Researcher: The target is a bacterial DUF4911 domain-containing protein: MATNCGTSETIKQRYRVDRSKIAFLRFIIEAYDGLAILTTLDSEAGFIELRIAPGCVRDVETILEDLEHDIMMEKVEI

The starting binder is a nanobody, numbered sequentially along its chain: EVQLVESGGRLVRTGGSLRLSCAASGSTSSIAINGWFRQAPGKEREVVALINVVSGEIWHADFVKGRFTISRDNAKNTVYLQMNSLKPEDTAVYYCAALLRSDLKFYWGQGTQVTVSS

This is the structural model for those sequences.
């Protein structure tokens, strides 16, 4: 059985983003099957959590680095 | 890699309509998302509309909902933006964008100027 990246345990990373861009970011992330799941932690404050498939952290970070030119995003420890 | 060429931008009056086109060439089978962004002078570039190439799922920003419609002709690798009920606030350079599965980054066209006069 083929797998995309690892499947053992997800890695959580949290961000603060412009709340008006949460739906856009979700649309982007969901276009990559099995890469990550976006959960909104606080829609008013713009806090989100990405649950990233093991081994896919670099891929997700690559996508986010490209998006930083279009979306204010700040990694947070919460 | 892909190359994206926009066309259709011009000067129109408030309330008018305009259709933008963007033809893609190169590694077009790798495109996961096609879409439109815009940038007005002195402002950050902002997403206007997106289409998932495989599923056909569409997303429009709230500020254009009901006025703009994205569509794609998959055989021609061409994405369109139908713009109706145009307002002066829609004045911007409109960029075609493609997000590729193969290298996880957006590719951008050169932009086409849309100017809406009052």
């Amino acid at each position: 059985m083929a797998t995309n990246c690892g499947t053992s345990e997800t890695i959580k990373q949290r961000y603060r983003v412009d709340r008006s861009k949460i739906a856009f970011l979700r649309f982007i992330i969901e276009a990559y099957d099995g890469l990550a799941i976006l959960t909104t932690l606080d829609s008013e404050a713009g806090f989100i959590e990405l649950r990233i498939a093991p081994g896919c952290v670099r891929d997700v970070e690559t996508i986010l680095e490209d998006l930083e030119h279009d979306i204010m995003m700040e990694k947070v420890e919460i | 890699e892909v190359q994206l060429v926009e066309s259709g931008g011009r000067l129109v009056r408030t309330g008018g309509s305009l259709r933008l086109s963007c033809a893609a060439s190169g590694s077009t089978s790798s495109i996961a998302i096609n879409g439109w962004f815009r940038q007005a002078p002195g402002k950050e570039r902002e997403v206007v509309a997106l289409i998932n190439v495989v599923s056909g799922e569409i997303w429009h920003a709230d500020f254009v909902k009901g006025r703009f419609t994205i569509s794609r002709d998959n055989a021609k690798n061409t994405v369109y933006l139908q713009m109706n009920s145009l307002k002066p606030e829609d004045t911007a350079v409109y960029y075609c964008a493609a997000l590729l599965r193969s290298d996880l980054k957006f590719y951008w066209g050169q932009g086409t100027q849309v100017t809406v006069s009052s």

Modeller: Every structure and binding outcome here is a prediction from a modelled interface, not a measurement.

Researcher: Tell me plainly whether Asn52Thr in the binder's CDR2 helps or harms binding.

Modeller: It harms predicted binding. Asn52 rests against target Phe27, whereas the threonine design has no reliable placement on the target, so its contacts can't be interpreted. The starting nanobody remains the working design.

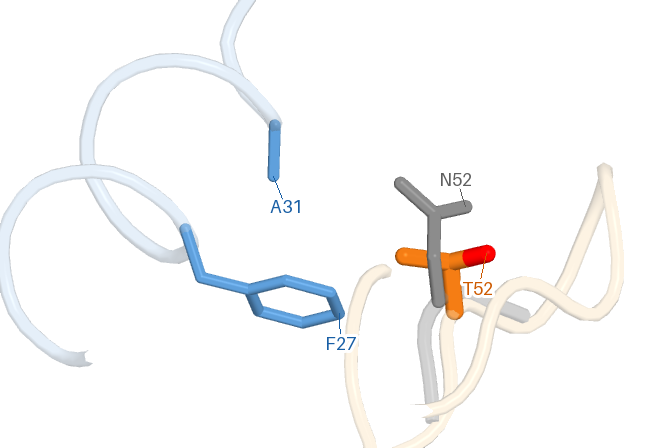
Asn52Thr is shown with the old side chain in gray, the new one in orange, and target Phe27 and Ala31 in blue. The close-ups each come from a single predicted structure, whose polar contacts are dashed; the text counts only contacts that most of the models share.

Researcher: Does the Glu57Ser design hold onto the target as well as before?

Modeller: Yes, about as well, by prediction. Both side chains meet target Phe27, so that contact seems not to need a charge. Glu57 stays.

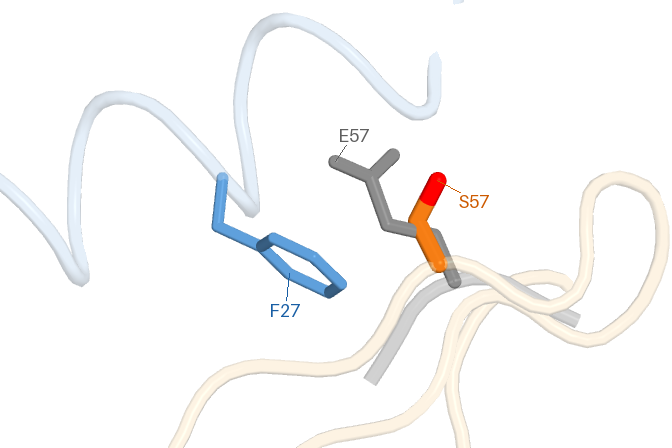
Glu57Ser is shown beside target Phe27.

Researcher: Does Ile58Phe help or hurt?

Modeller: Neither, in the prediction. This CDR2 position only grazes target Phe27 with either residue, and the edit is set aside.

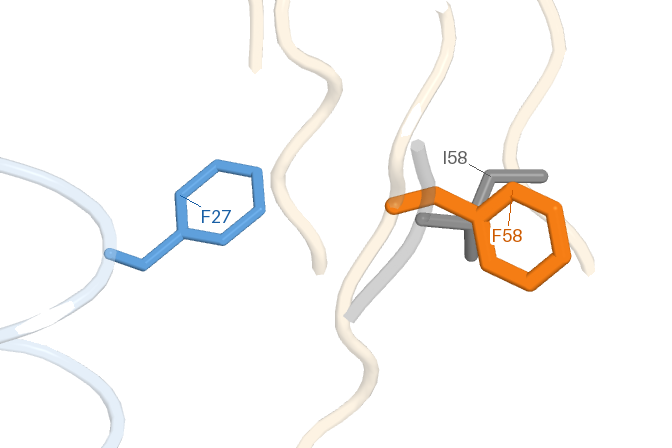
Ile58Phe is shown with target Phe27.

Researcher: Is the Ile33Tyr design predicted to bind more strongly?

Modeller: No, it is predicted to bind more weakly. In CDR1, Ile33 nestles against target Phe27, Ile28 and Ala31. With tyrosine, no dependable binding arrangement emerges. Its large ring may not fit against that helix, so Ile33 stays.

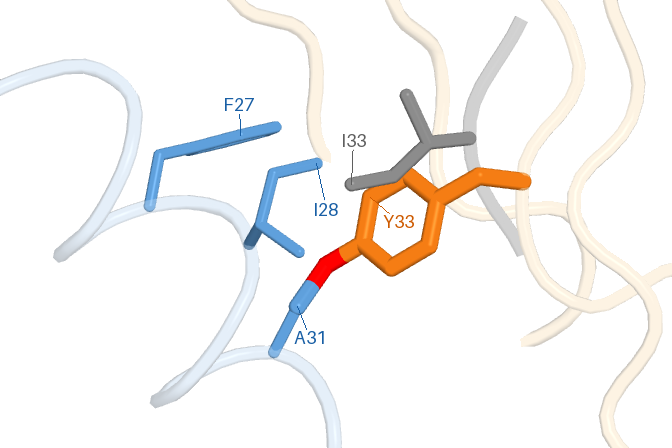
Ile33Tyr is shown with target Phe27, Ile28 and Ala31.

Researcher: How would Arg101Ser with Lys105Arg, both in CDR3, change the interaction?

Modeller: They are expected to leave it much the same. Serine gives up most of Arg101's contact with target Tyr32, while either residue at 105 only brushes target Asp66. Neither edit is kept.

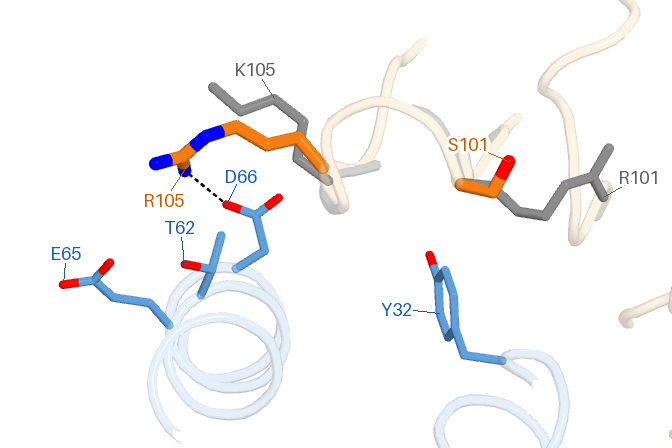
Arg101Ser and Lys105Arg are shown with target Tyr32, Thr62, Glu65 and Asp66.

Researcher: Tell me whether Leu104Lys helps or harms binding.

Modeller: Neither, really, as modelled. Leu104 in CDR3 lies against target Tyr32, Asp59 and Ile63. Lysine keeps those contacts, reaches Thr62 and forms a salt bridge with Asp59. The cost of stripping water from the charges may cancel the gain. Leu104 stays.

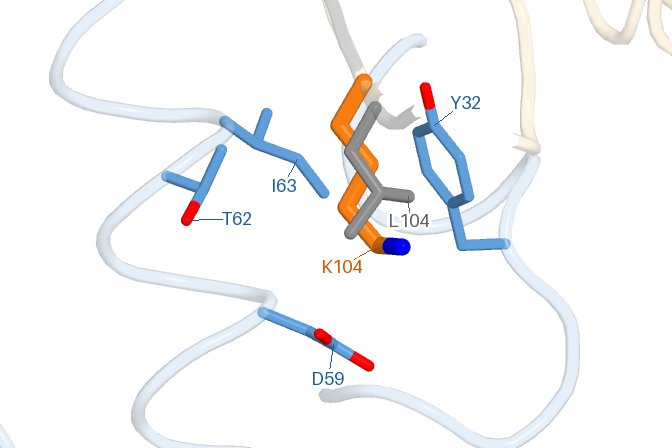
Leu104Lys is shown among target Tyr32, Asp59, Thr62 and Ile63.

Researcher: Does the Ile58Val design hold on as well as the working design?

Modeller: Yes, its predicted hold is similar. Valine skims target Phe27 as isoleucine and phenylalanine do, suggesting that size matters little here. The edit isn't kept.

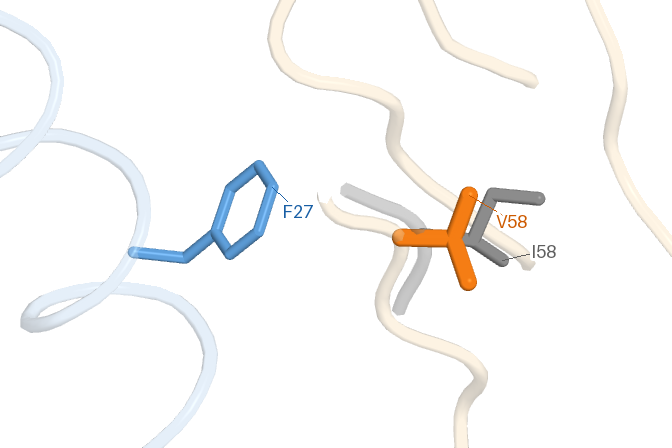
Ile58Val is shown with target Phe27.

Researcher: Does Arg101Leu help or hurt?

Modeller: Neither, as computed. Contact with target Tyr32 fades, as it does with serine, while binder Leu104 picks up target Thr62. Arg101 seems dispensable, though the working design is unchanged.

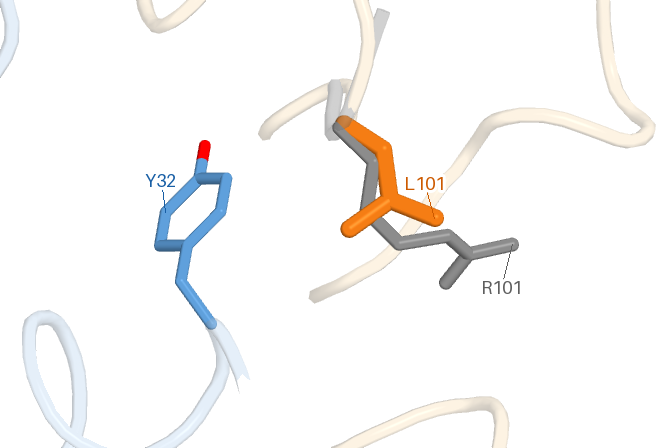
Arg101Leu is shown near target Tyr32.

Researcher: Is a design with Glu57Asp and Phe106Leu predicted to bind more strongly?

Modeller: No, the prediction is comparable. Aspartate still meets target Phe27. In CDR3, leucine loses Phe106's packing against target Ile28 and Leu67 but preserves the backbone hydrogen bond to Asp66. Binder Arg45 also loses its salt bridge with target Asp70. The contacts don't explain why these losses cost so little. Neither edit is kept.

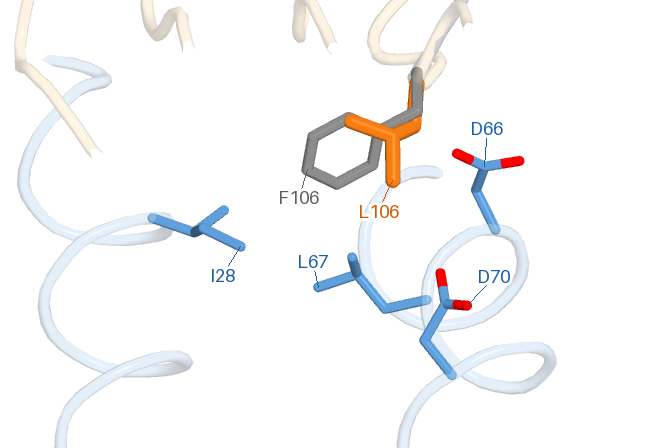
Phe106Leu is shown with target Ile28, Asp66, Leu67 and Asp70.

Researcher: How would Ala32Gln in CDR1 change the interaction?

Modeller: It would strengthen it greatly, according to the prediction. Alanine makes no consistent contact, whereas glutamine hydrogen-bonds to the backbone of target Ala31 and lies against both Ala31 and the target's loop residue Tyr32. The longer side chain probably carries its amide across a gap that alanine can't span. Gln32 enters the working design.

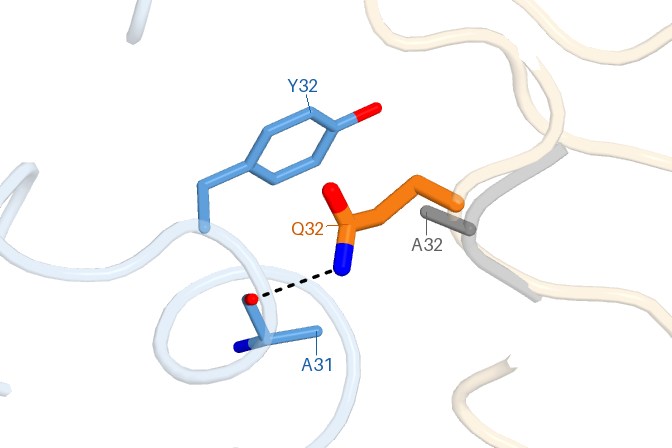
Ala32Gln is shown beside target Ala31 and Tyr32.

Researcher: Tell me plainly whether Phe106Met helps or harms that design.

Modeller: Neither, by prediction. Packing against target Ile28 and Leu67 disappears, and binder Leu99 loses target Tyr32. The backbone hydrogen bond to target Asp66 survives again and may matter more than the ring. Phe106 stays.

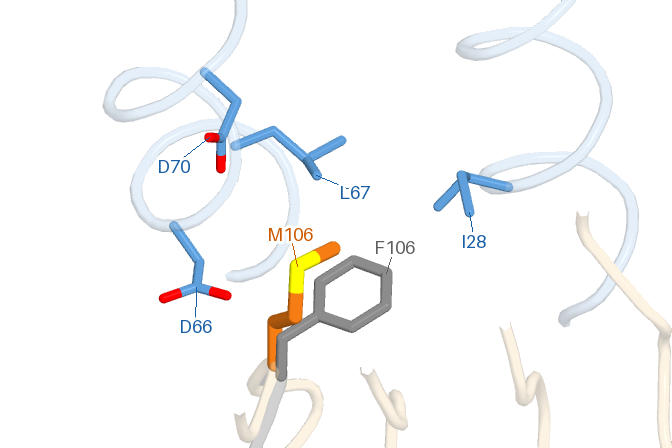
Phe106Met is shown with target Ile28, Asp66, Leu67 and Asp70.

Researcher: Does the Glu57Met design hold on as well as before?

Modeller: Yes, about as well, as modelled. Methionine touches target Phe27 as glutamate does, so a greasier side chain apparently adds little. It isn't carried forward.

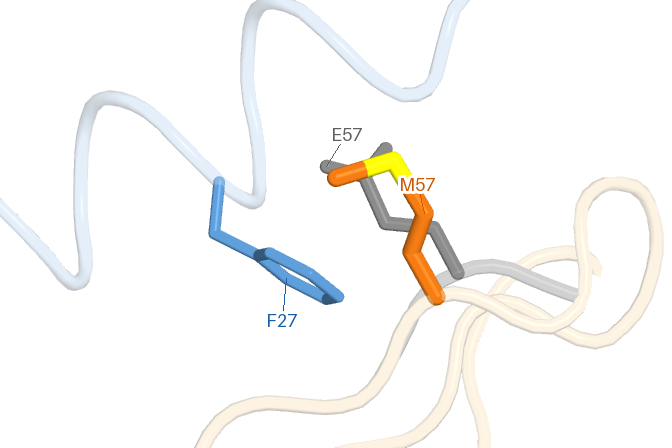
Glu57Met is shown beside target Phe27.

Researcher: Does Asn52Ser help or hurt?

Modeller: It hurts predicted binding badly. In this working design, Asn52 only brushes target Phe27 and Ala31. Serine retains just the light touch on Phe27, and binder Trp59 loses target Ala23. These small changes hardly explain so large a drop, though asparagine may help shape CDR2. Asn52 stays.

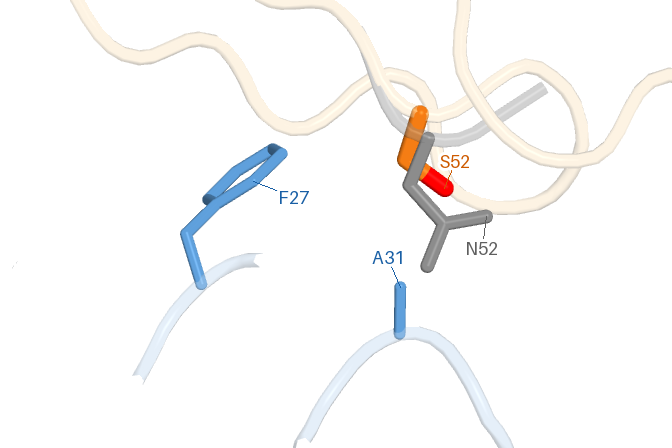
Asn52Ser is shown with target Phe27 and Ala31.

Researcher: Is the Leu100Met design predicted to bind more strongly?

Modeller: Yes, its predicted binding is stronger. Either residue at this CDR3 position hydrogen-bonds through its backbone to target Tyr32, so the contacts don't account for the gain. Met100 joins the working design.

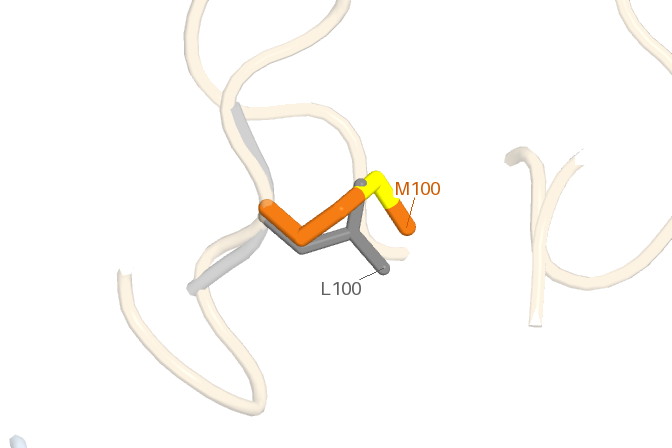
Leu100Met is shown with no target residue close enough to draw.

Researcher: How would Gln32Glu with Ile33Val change the interaction?

Modeller: They are predicted to weaken it. Glutamate still touches target Tyr32 but loses the hydrogen bond and packing at Ala31, plausibly because it lacks glutamine's donor group. The shorter valine keeps target Phe27 but loses Ile28 and Ala31. Either edit could be responsible, and both are dropped.

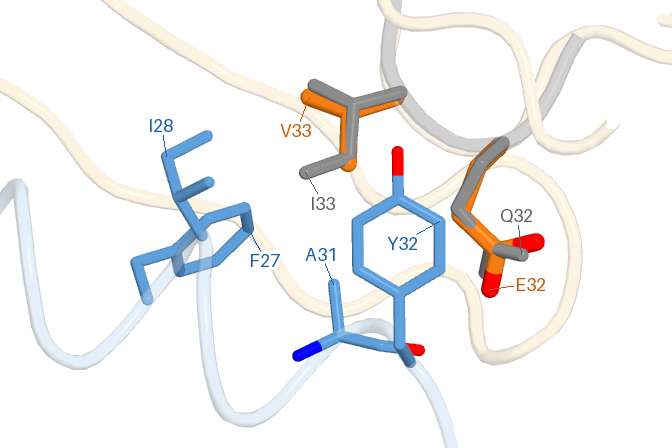
Gln32Glu and Ile33Val are shown with target Phe27, Ile28, Ala31 and Tyr32.

Researcher: Tell me whether Leu50Met in CDR2 helps or harms binding.

Modeller: It harms it, in the prediction. Both residues sit against target Phe24 and Phe27, but with methionine, binder Asn52 loses the packing against Phe27 that it has in the current working design. Branched leucine may seat this patch better than flexible methionine. Leu50 stays.

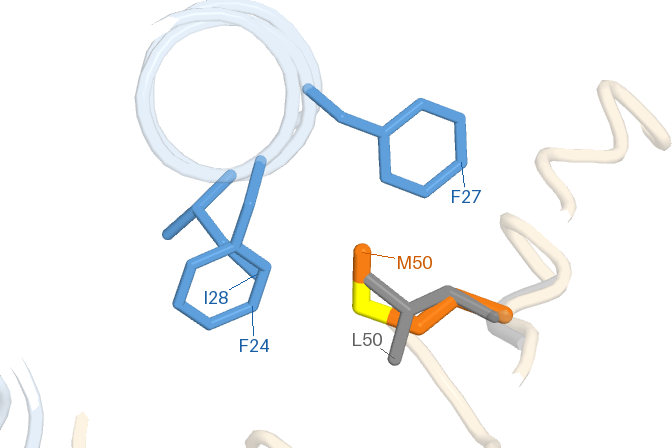
Leu50Met is shown with target Phe24, Phe27 and Ile28.

Researcher: Does a design with Asn52Ile and Lys105Ser hold on as well as before?

Modeller: No, it is predicted to hold on far less well. Isoleucine keeps target Phe27 and adds Ala31, but binder Ile33 loses Phe27. Serine gives up most of the contact Lys105 now makes with target Asp66. The other results at position 52 cast suspicion on isoleucine, though the effects can't be separated. Neither edit is kept.

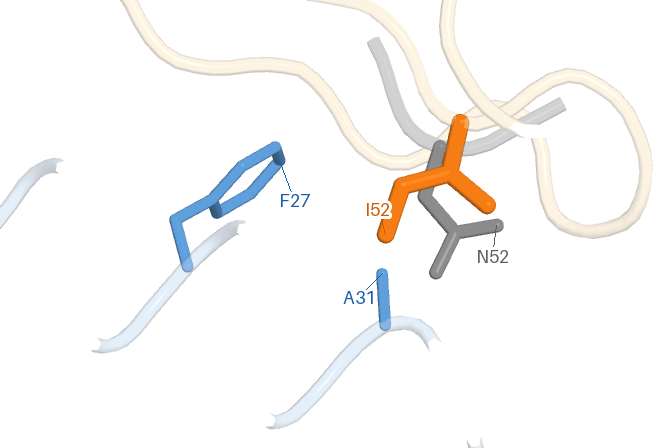
Asn52Ile is shown with target Phe27 and Ala31.

Researcher: Does Asp103Thr with Leu104Asn help or hurt?

Modeller: The pair helps predicted binding. Position 103 only grazes target Thr62 either way. Asn104 trades leucine's packing against target Tyr32 and Asp59 for hydrogen bonds, keeping Thr62 and Ile63, while binder Met100 loses its backbone bond to Tyr32. An amide may suit this partly polar patch, and removing a negative charge near an acidic helix could also contribute. Both edits are kept, with neither credited alone.

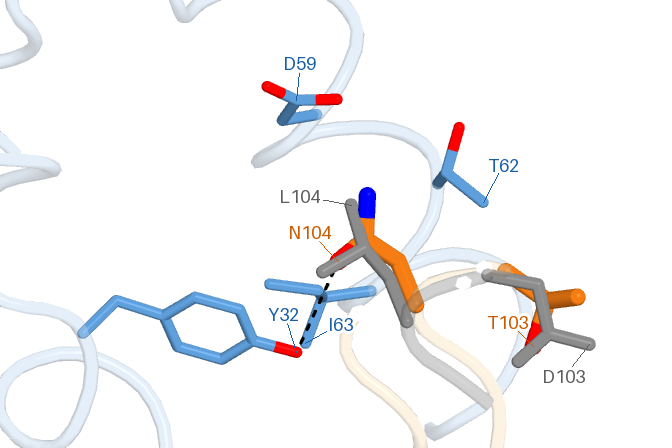
Asp103Thr and Leu104Asn are shown with target Tyr32, Asp59, Thr62 and Ile63.

Researcher: Which design is best overall?

Modeller: The one carrying Ala32Gln, Leu100Met, Asp103Thr and Leu104Asn, which is predicted to bind far better than the starting nanobody: EVQLVESGGRLVRTGGSLRLSCAASGSTSSIQINGWFRQAPGKEREVVALINVVSGEIWHADFVKGRFTISRDNAKNTVYLQMNSLKPEDTAVYYCAALMRSTNKFYWGQGTQVTVSS

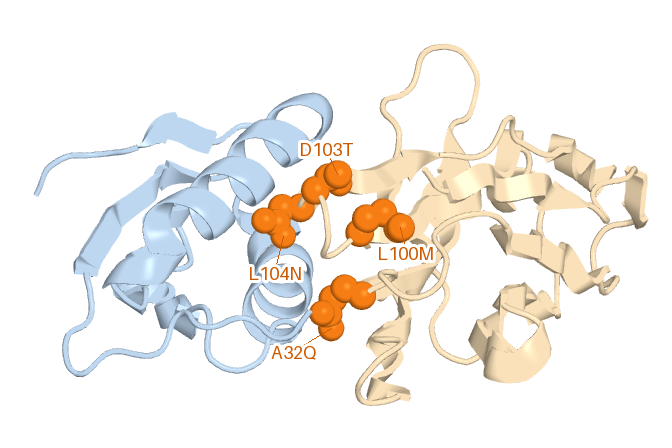
The final complex shows the target in pale blue, the binder in pale orange, and side chains that differ from the start as orange spheres.

Researcher: What does this target want from a binder?

Modeller: The predictions favor hydrophobic cover for the target helix bearing Phe24, Phe27 and Ile28. Binder Ile33, Leu50, Trp59 and Leu99 supply it, along with framework Phe37 and Val47. Of these, only 33 and 50 are varied, and the results favor keeping their branched side chains, avoiding tyrosine at 33 and methionine at 50.

Around that patch, they favor neutral amides. In the confidently modelled final interface, binder Gln32 and Asn52 hydrogen-bond to the backbone of target Ala31, and binder Asn104 bonds to target Tyr32 and Asp59. Asn104 is supported only alongside Thr103, and Met100 is favored for unclear reasons. Binder Arg45 and the Phe106 backbone engage target Asp70 and Asp66, respectively.

Binder positions 57, 58, 101 and 106 tolerate the replacements tried, and a salt bridge from 104 brings no evident gain. The predictions argue against combining Glu32 with Val33 and, most consistently, against replacing Asn52.